Engineer: Which surface of the target, a PqqD family protein from candidate division MSBL1, does this 70-residue minibinder cover?

The target sequence is: MSNKLQKKGKLAKSEEGELVLMNDDDQVFEADRIVIAIWDRCEGDISSSELSEEISEKSGEDQDKIQAAVVKIVDQLENANLLKTTE

The starting binder is: QFYRFFPRPIGSAPPGAPGYVEENLVDRREYRRELDRALERAARALARYAELMERAARAGRSVEEEEALQ

Co-folded model of the target and the binder:
């Protein structure tokens, strides 16, 4: 019974070559590669805490700080209809 | 910017509208590795934003207000 994260929408490229995220309501979002990386990792197999642990382990940064930032990014992606929590 | 780590709405692209093509031009494994490396390099910046959020909360200010004071 974990709150896994599932990306929604799709990654697309503009005519100018810019990467964007498009949600299921045809809304388009500009996003930094960091945000795109977090979104892309969320395939229904990982929670916010597990994702934060992975980033912390690979980078050596404090997990509590990474988790605080990741939780915020996840919240923003959910608000943009680009991510949902599965149960 | 205060929220470089957040998606920014830039418009709508109804079905059939020109100008956007679903990204499928890069081998998924190679693309994922590039994103993983970018995320590892950005982790320090993520930690700094967490510190800013904590400072703003302690001060009773928004993150935008707290960052402007630096």
């Amino acid at each position: 019974m974990s709150n896994k994260l599932q990306k929604k929408g799709k990654l697309a490229k503009s005519e100018e070559g810019e990467l964007v995220l498009m949600n299921d309501d045809d809304q388009v979002f500009e996003a930094d590669r960091i945000v795109i990386a977090i979104w892309d990792r969320c395939e229904g197999d990982i929670s916010s805490s597990e994702l934060s642990e992975e980033i912390s382990e690979k980078s050596g940064e404090d997990q509590d700080k990474i988790q605080a930032a990741v939780v915020k990014i996840v919240d923003q992606l959910e608000n943009a209809n680009l991510l949902k929590t599965t149960e | 910017q205060f929220y470089r780590f957040f998606p920014r709405p830039i418009g709508s692209a109804p079905p059939g509208a020109p100008g956007y093509v679903e990204e499928n031009l890069v081998d998924r494994r190679e693309y994922r590795r590039e994103l993983d490396r970018a995320l590892e390099r950005a982790a320090r910046a993520l930690a700094r934003y967490a510190e800013l959020m904590e400072r703003a909360a302690r001060a009773g200010r928004s993150v935008e207000e707290e960052e402007a004071l630096q």

Analyst: It covers a strand edge and the neighboring helices. A short binder strand pairs with target V28 and E30, a loop follows target L11 to E15, and the binder's first helix crosses a nonpolar patch around target I34 and I55, bordered by charged residues. These structures are computed, so every binding effect is a prediction rather than a measurement.

Engineer: Tell me if A13G with R32L compromises binding.

Analyst: Yes, predicted binding is badly compromised. In the starting binder, loop residue A13 makes a backbone hydrogen bond with target D26, and helix residue R32 forms salt bridges with target D40 and E43. Leucine cannot make those bridges and glycine may loosen the loop, but the mutant has no reliable pose, and neither replacement can be blamed alone.

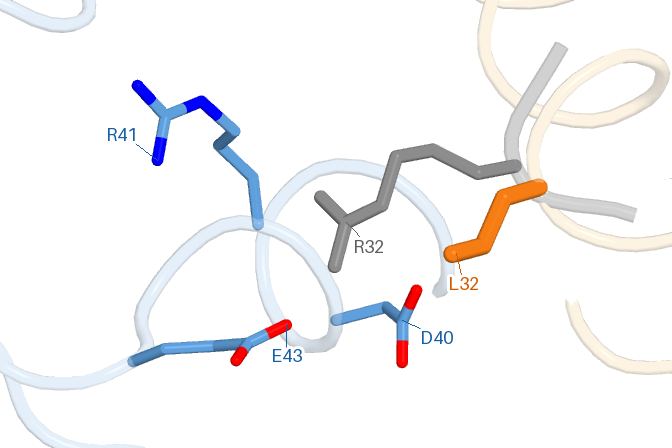
R32L is shown near target D40, R41 and E43, with the old side chain gray, the new one orange and target residues blue. The close-ups each come from a single predicted structure, whose polar contacts are dashed; a bond that most other predictions lack is treated as absent in the text.

Engineer: Would A42L strengthen how the binder grips the target?

Analyst: No, it weakens the predicted grip. A42, on the binder's first helix, rests against target I34. Leucine may be too large for that space, though the mutant cannot be placed with enough confidence to tell.

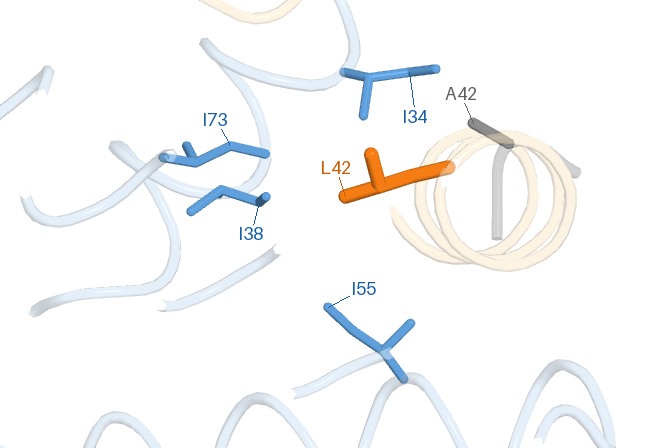
A42L is shown with target I34, I38, I55 and I73.

Engineer: Can you tell me how binding shifts, if at all, with A13Y and L46N?

Analyst: It shifts sharply downward in the prediction. Binder A13 bonds to the backbone of target D26, while helix residue L46 touches target A69. Polar asparagine plausibly suits that nonpolar surface poorly, but tyrosine could also contribute, and there is no dependable pose to inspect.

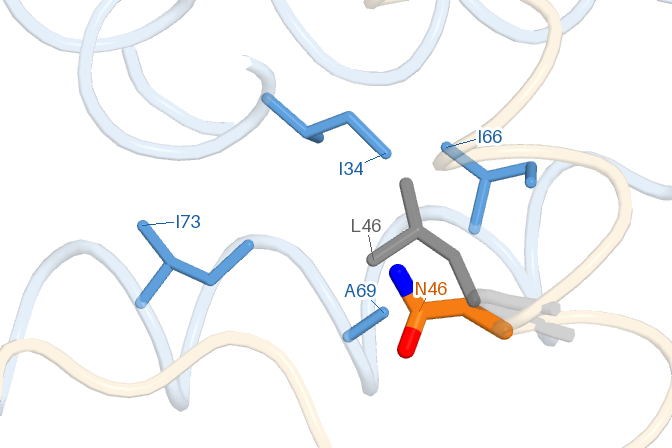
L46N is shown with target I34, I66, A69 and I73.

Engineer: Tell me if P9I plus L35E compromises binding.

Analyst: Yes, binding is predicted to suffer, so the starting design remains the current lead. Its strand residue P9 lies against target F29, and its helix residue L35 against target I36, A37 and D40. A glutamate beside D40 could be repelled, but the mutant's placement is uncertain and the two effects cannot be separated.

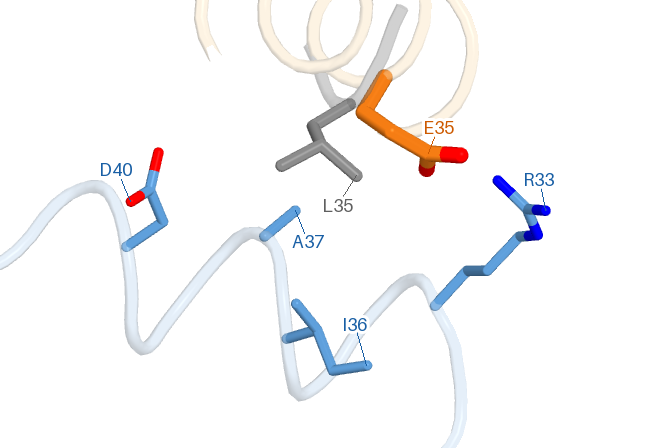
L35E is shown with target R33, I36, A37 and D40.

Engineer: Would A43P strengthen the grip?

Analyst: Yes, it greatly strengthens predicted binding, and this mutant becomes the current lead. Alanine at this helix position touches target E61, whereas proline also reaches I55 and S59. Proline often disrupts helices, but here its compact ring seems to fit the surface better. Elsewhere, binder F5 gains contact with target V35, and binder R32 loses its bridge to target E43.

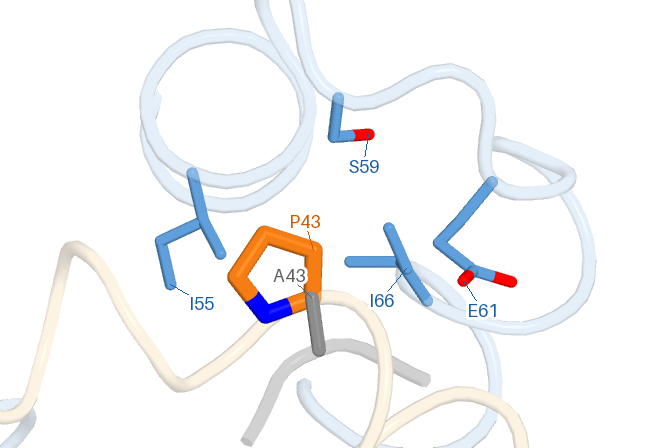
A43P is shown with target I55, S59, E61 and I66.

Engineer: How does binding shift, if at all, with P7L?

Analyst: It shows no real predicted shift, so the current lead keeps proline. In this comparison, binder loop residue P7 touches target F29, and leucine adds Q76, L77 and L82. The wider contact brings no evident benefit.

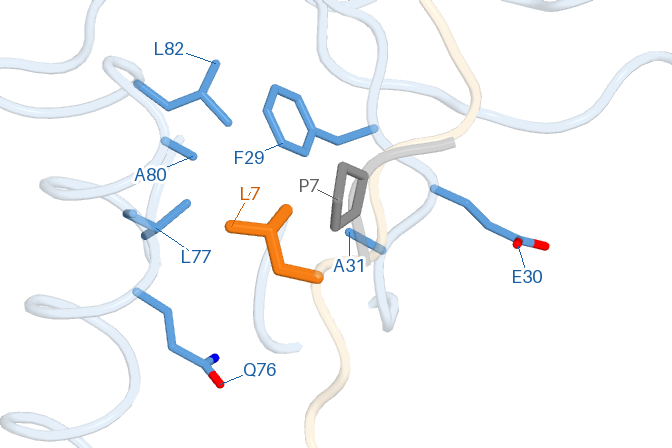
P7L is shown near target F29, Q76, L77 and L82, with the old binder laid onto the new pose.

Engineer: Tell me if F6R with E22D compromises binding.

Analyst: It doesn't; it strengthens predicted binding, and both loop replacements join the current lead. Binder F6 only grazes target E30 here, while arginine lies against target Q76. Binder position 22 has no consistent partner before or after. Arginine may suit the polar Q76, but neither replacement appears alone, so the credit stays with the pair.

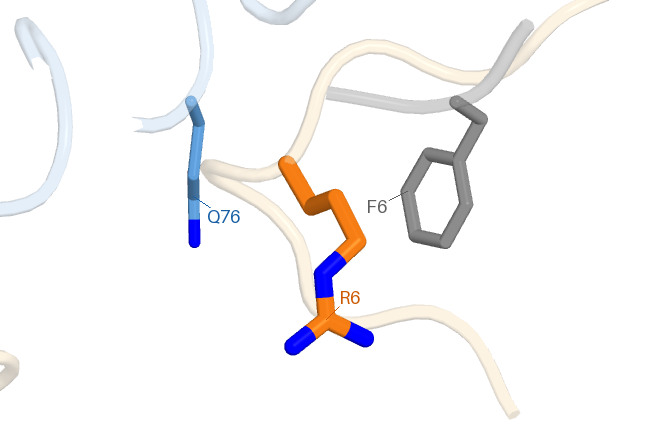
F6R is shown beside target Q76, with the old binder laid onto the new pose.

Engineer: Would A47E strengthen the binder's hold?

Analyst: No, it greatly weakens the predicted hold. Binder helix residue A47 touches target E61. Glutamate presses against E61, D62 and K65 and hydrogen-bonds to the D62 backbone, but brings its negative charge close to both acids. The pose moves, and binder R4 and F5 lose contact with target D32. Both bulk and repulsion may be responsible.

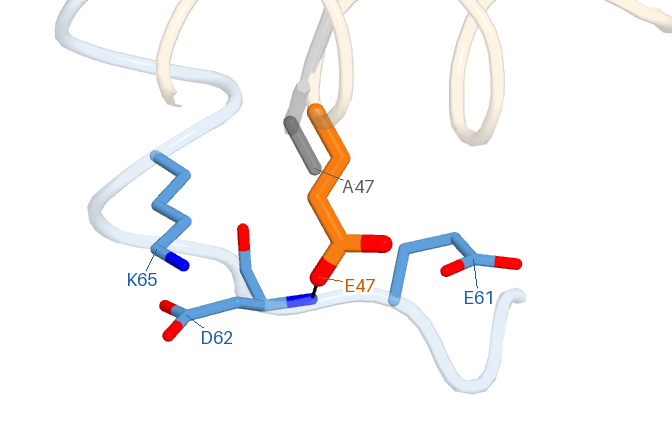
A47E is shown with target E61, D62 and K65.

Engineer: Could you tell me how binding shifts, if at all, with A47M?

Analyst: Predicted binding shifts far downward. Methionine extends beyond target E61 to K65 and I66, while binder F5 loses target D32, I34 and I73. Since a charged and an uncharged replacement both fare badly, I infer that this position needs a small side chain.

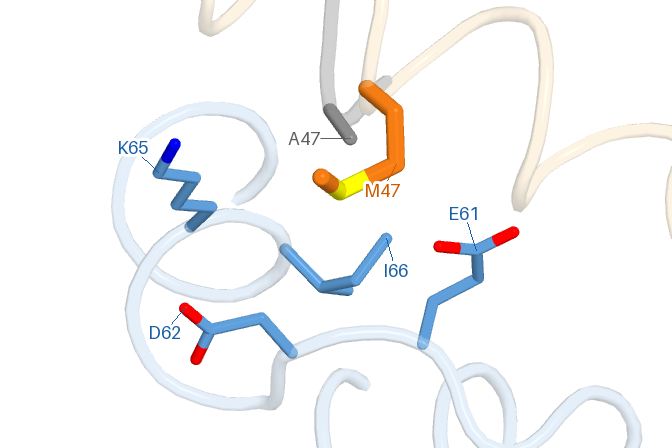
A47M is shown with target E61, D62, K65 and I66.

Engineer: Tell me if A42F compromises binding.

Analyst: Yes, modelled binding is severely compromised. Phenylalanine keeps alanine's contact with target I34 and adds I55, but binder G11 loses its backbone bond to target V28, and binder F5 leaves target I73. Together with A42L, this suggests that bulk here keeps the helix from seating properly. Alanine stays.

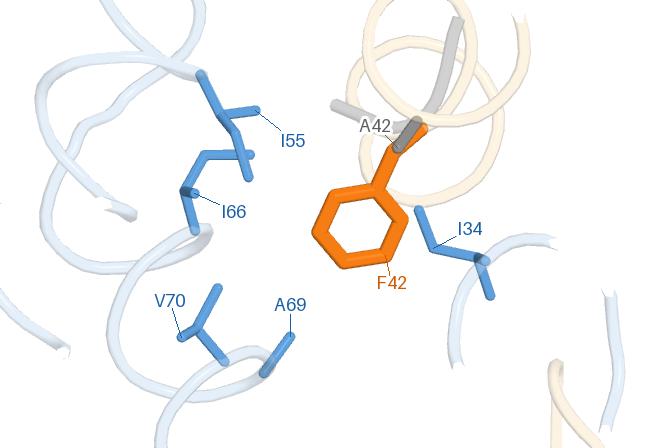
A42F is shown with target I34, I55, I66, A69 and V70.

Engineer: Would E23V strengthen the grip on the target?

Analyst: Yes, it strengthens computed binding and is carried forward. In the current lead, this loop glutamate has no stable partner. Valine lies against target L11, A12 and K13 and makes a backbone hydrogen bond with L11, while binder V26 gives up contact with that stretch. Valine favors an extended backbone, which may help the loop align with the target strand.

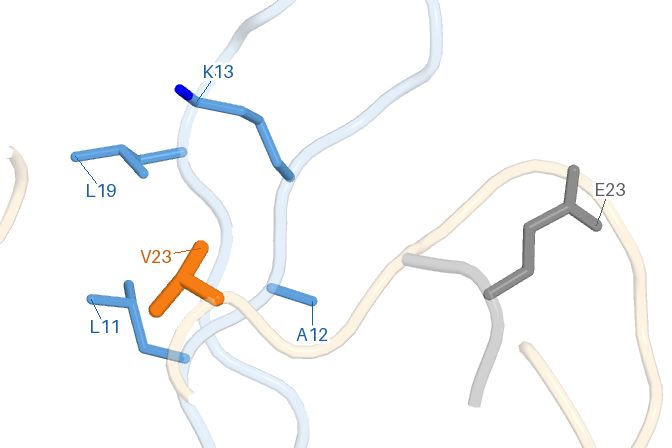
E23V is shown near target L11, A12, K13 and L19, with the old binder laid onto the new pose.

Engineer: Which way does binding shift, if at all, with R32Y?

Analyst: It is predicted to shift downward. Arginine on the binder helix forms a salt bridge with target D40, which tyrosine merely brushes. Binder R4 also loses its bonds to target E30 and D32. Positive charge probably matters here, consistent with the mutant containing R32L.

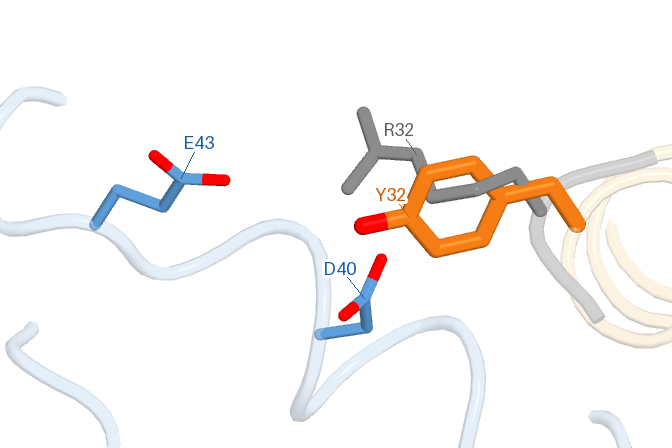
R32Y is shown with target D40 and E43.

Engineer: Tell me if V21N compromises binding.

Analyst: No, predicted binding is intact, though without a gain the current lead keeps valine. This loop residue's backbone bond to target K13 disappears, and asparagine finds no lasting partner. Binder L25 and V26 pick up target K10 and L11, so the loop may compensate by rearranging.

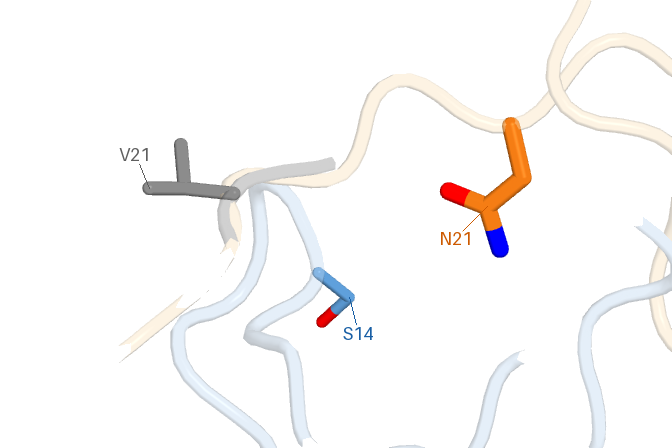
V21N is shown near target S14, with the old binder laid onto the new pose.

Engineer: Would Y3E strengthen binding?

Analyst: No, expected binding stays roughly where it was, and tyrosine stays too. Binder loop residue Y3 hardly reaches target E30, and glutamate makes no regular contact, suggesting a peripheral position. A new salt bridge from binder R8 to target E30 brings no clear advantage.

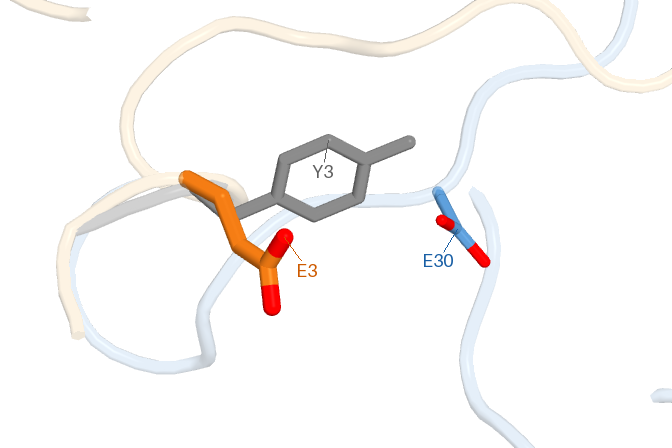
Y3E is shown near target E30.

Engineer: Can you say how binding shifts, if at all, with P14R?

Analyst: It shifts upward in the prediction, making this mutant the current lead. Proline in this binder loop only skims target D26, whereas arginine forms a salt bridge with it. That charge pairing probably explains the gain, although nearby contacts also change, with binder A13 now meeting target M22.

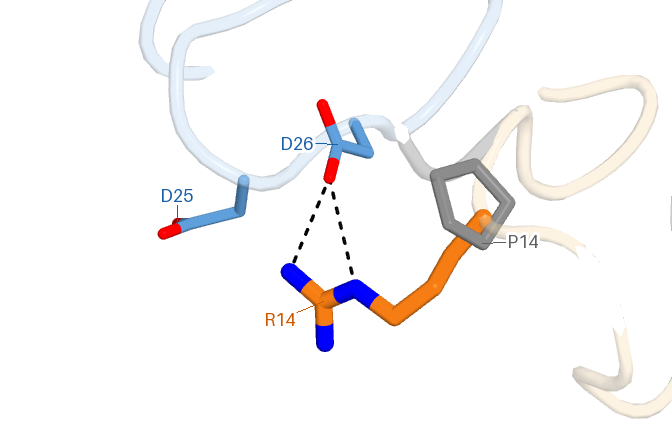
P14R is shown with target D25 and D26.

Engineer: Tell me if L35W compromises binding.

Analyst: No, computed binding is about the same, and leucine is retained. Tryptophan keeps this helix position's contacts with target R33, I36, A37 and D40 and adds L11 and L19, while binder L39 loses target I38. There appears to be room for a large ring, but no net reward.

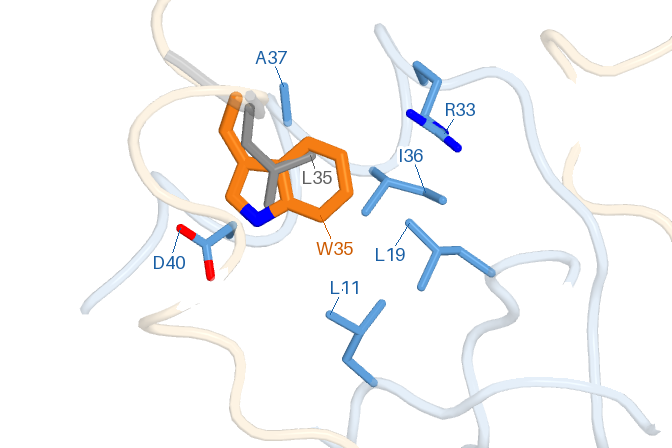
L35W is shown with target L11, L19, R33, I36, A37 and D40.

Engineer: Which design comes out best overall?

Analyst: The one carrying F6R, P14R, E22D, E23V and A43P. It is predicted to bind far better than the start, with a confidently modelled interface.

Its sequence is: QFYRFRPRPIGSARPGAPGYVDVNLVDRREYRRELDRALERAPRALARYAELMERAARAGRSVEEEEALQ

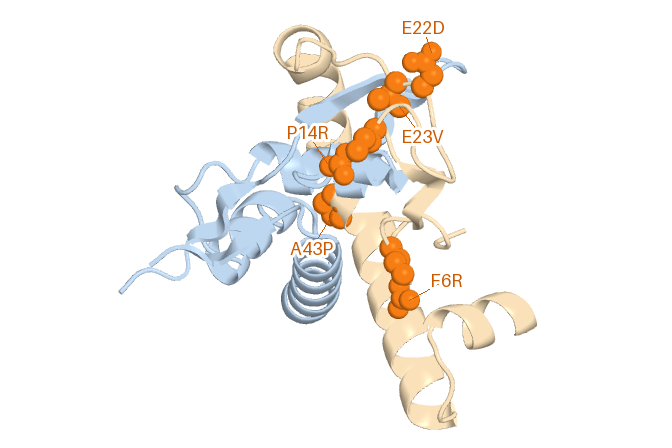
The whole final complex is shown with the target pale blue, the binder pale orange and side chains that differ from the start as orange spheres.

Engineer: What does this target want from a binder?

Analyst: The predictions favor a closely fitting helix beside a paired strand. Binder R8, I10 and G11 make backbone bonds with target E30 and V28, while binder F5 and P7 cover nonpolar residues such as target I73 and F29. Along the helix, binder L35, L39 and L46 supply nonpolar contact with the surface around target A37, I55 and A69. Proline is favored at binder position 43, and alanine at 42 and 47.

Around that core, they favor arginine at binder 14 for target D26, and at binder 32, although its bridge to target D40 is absent from the final model. Valine suits binder 23, beside target A12 and K13. Binder R6 and D22 are supported only as a pair, and positions 3, 7 and 21 tolerate the replacements tried.

The predictions argue against bulk at binder 42 and 47, acid facing target E61 and D62 and, less certainly, polar side chains at binder 35 and 46. They favor added contact mainly where it leaves the rest of the binder well seated.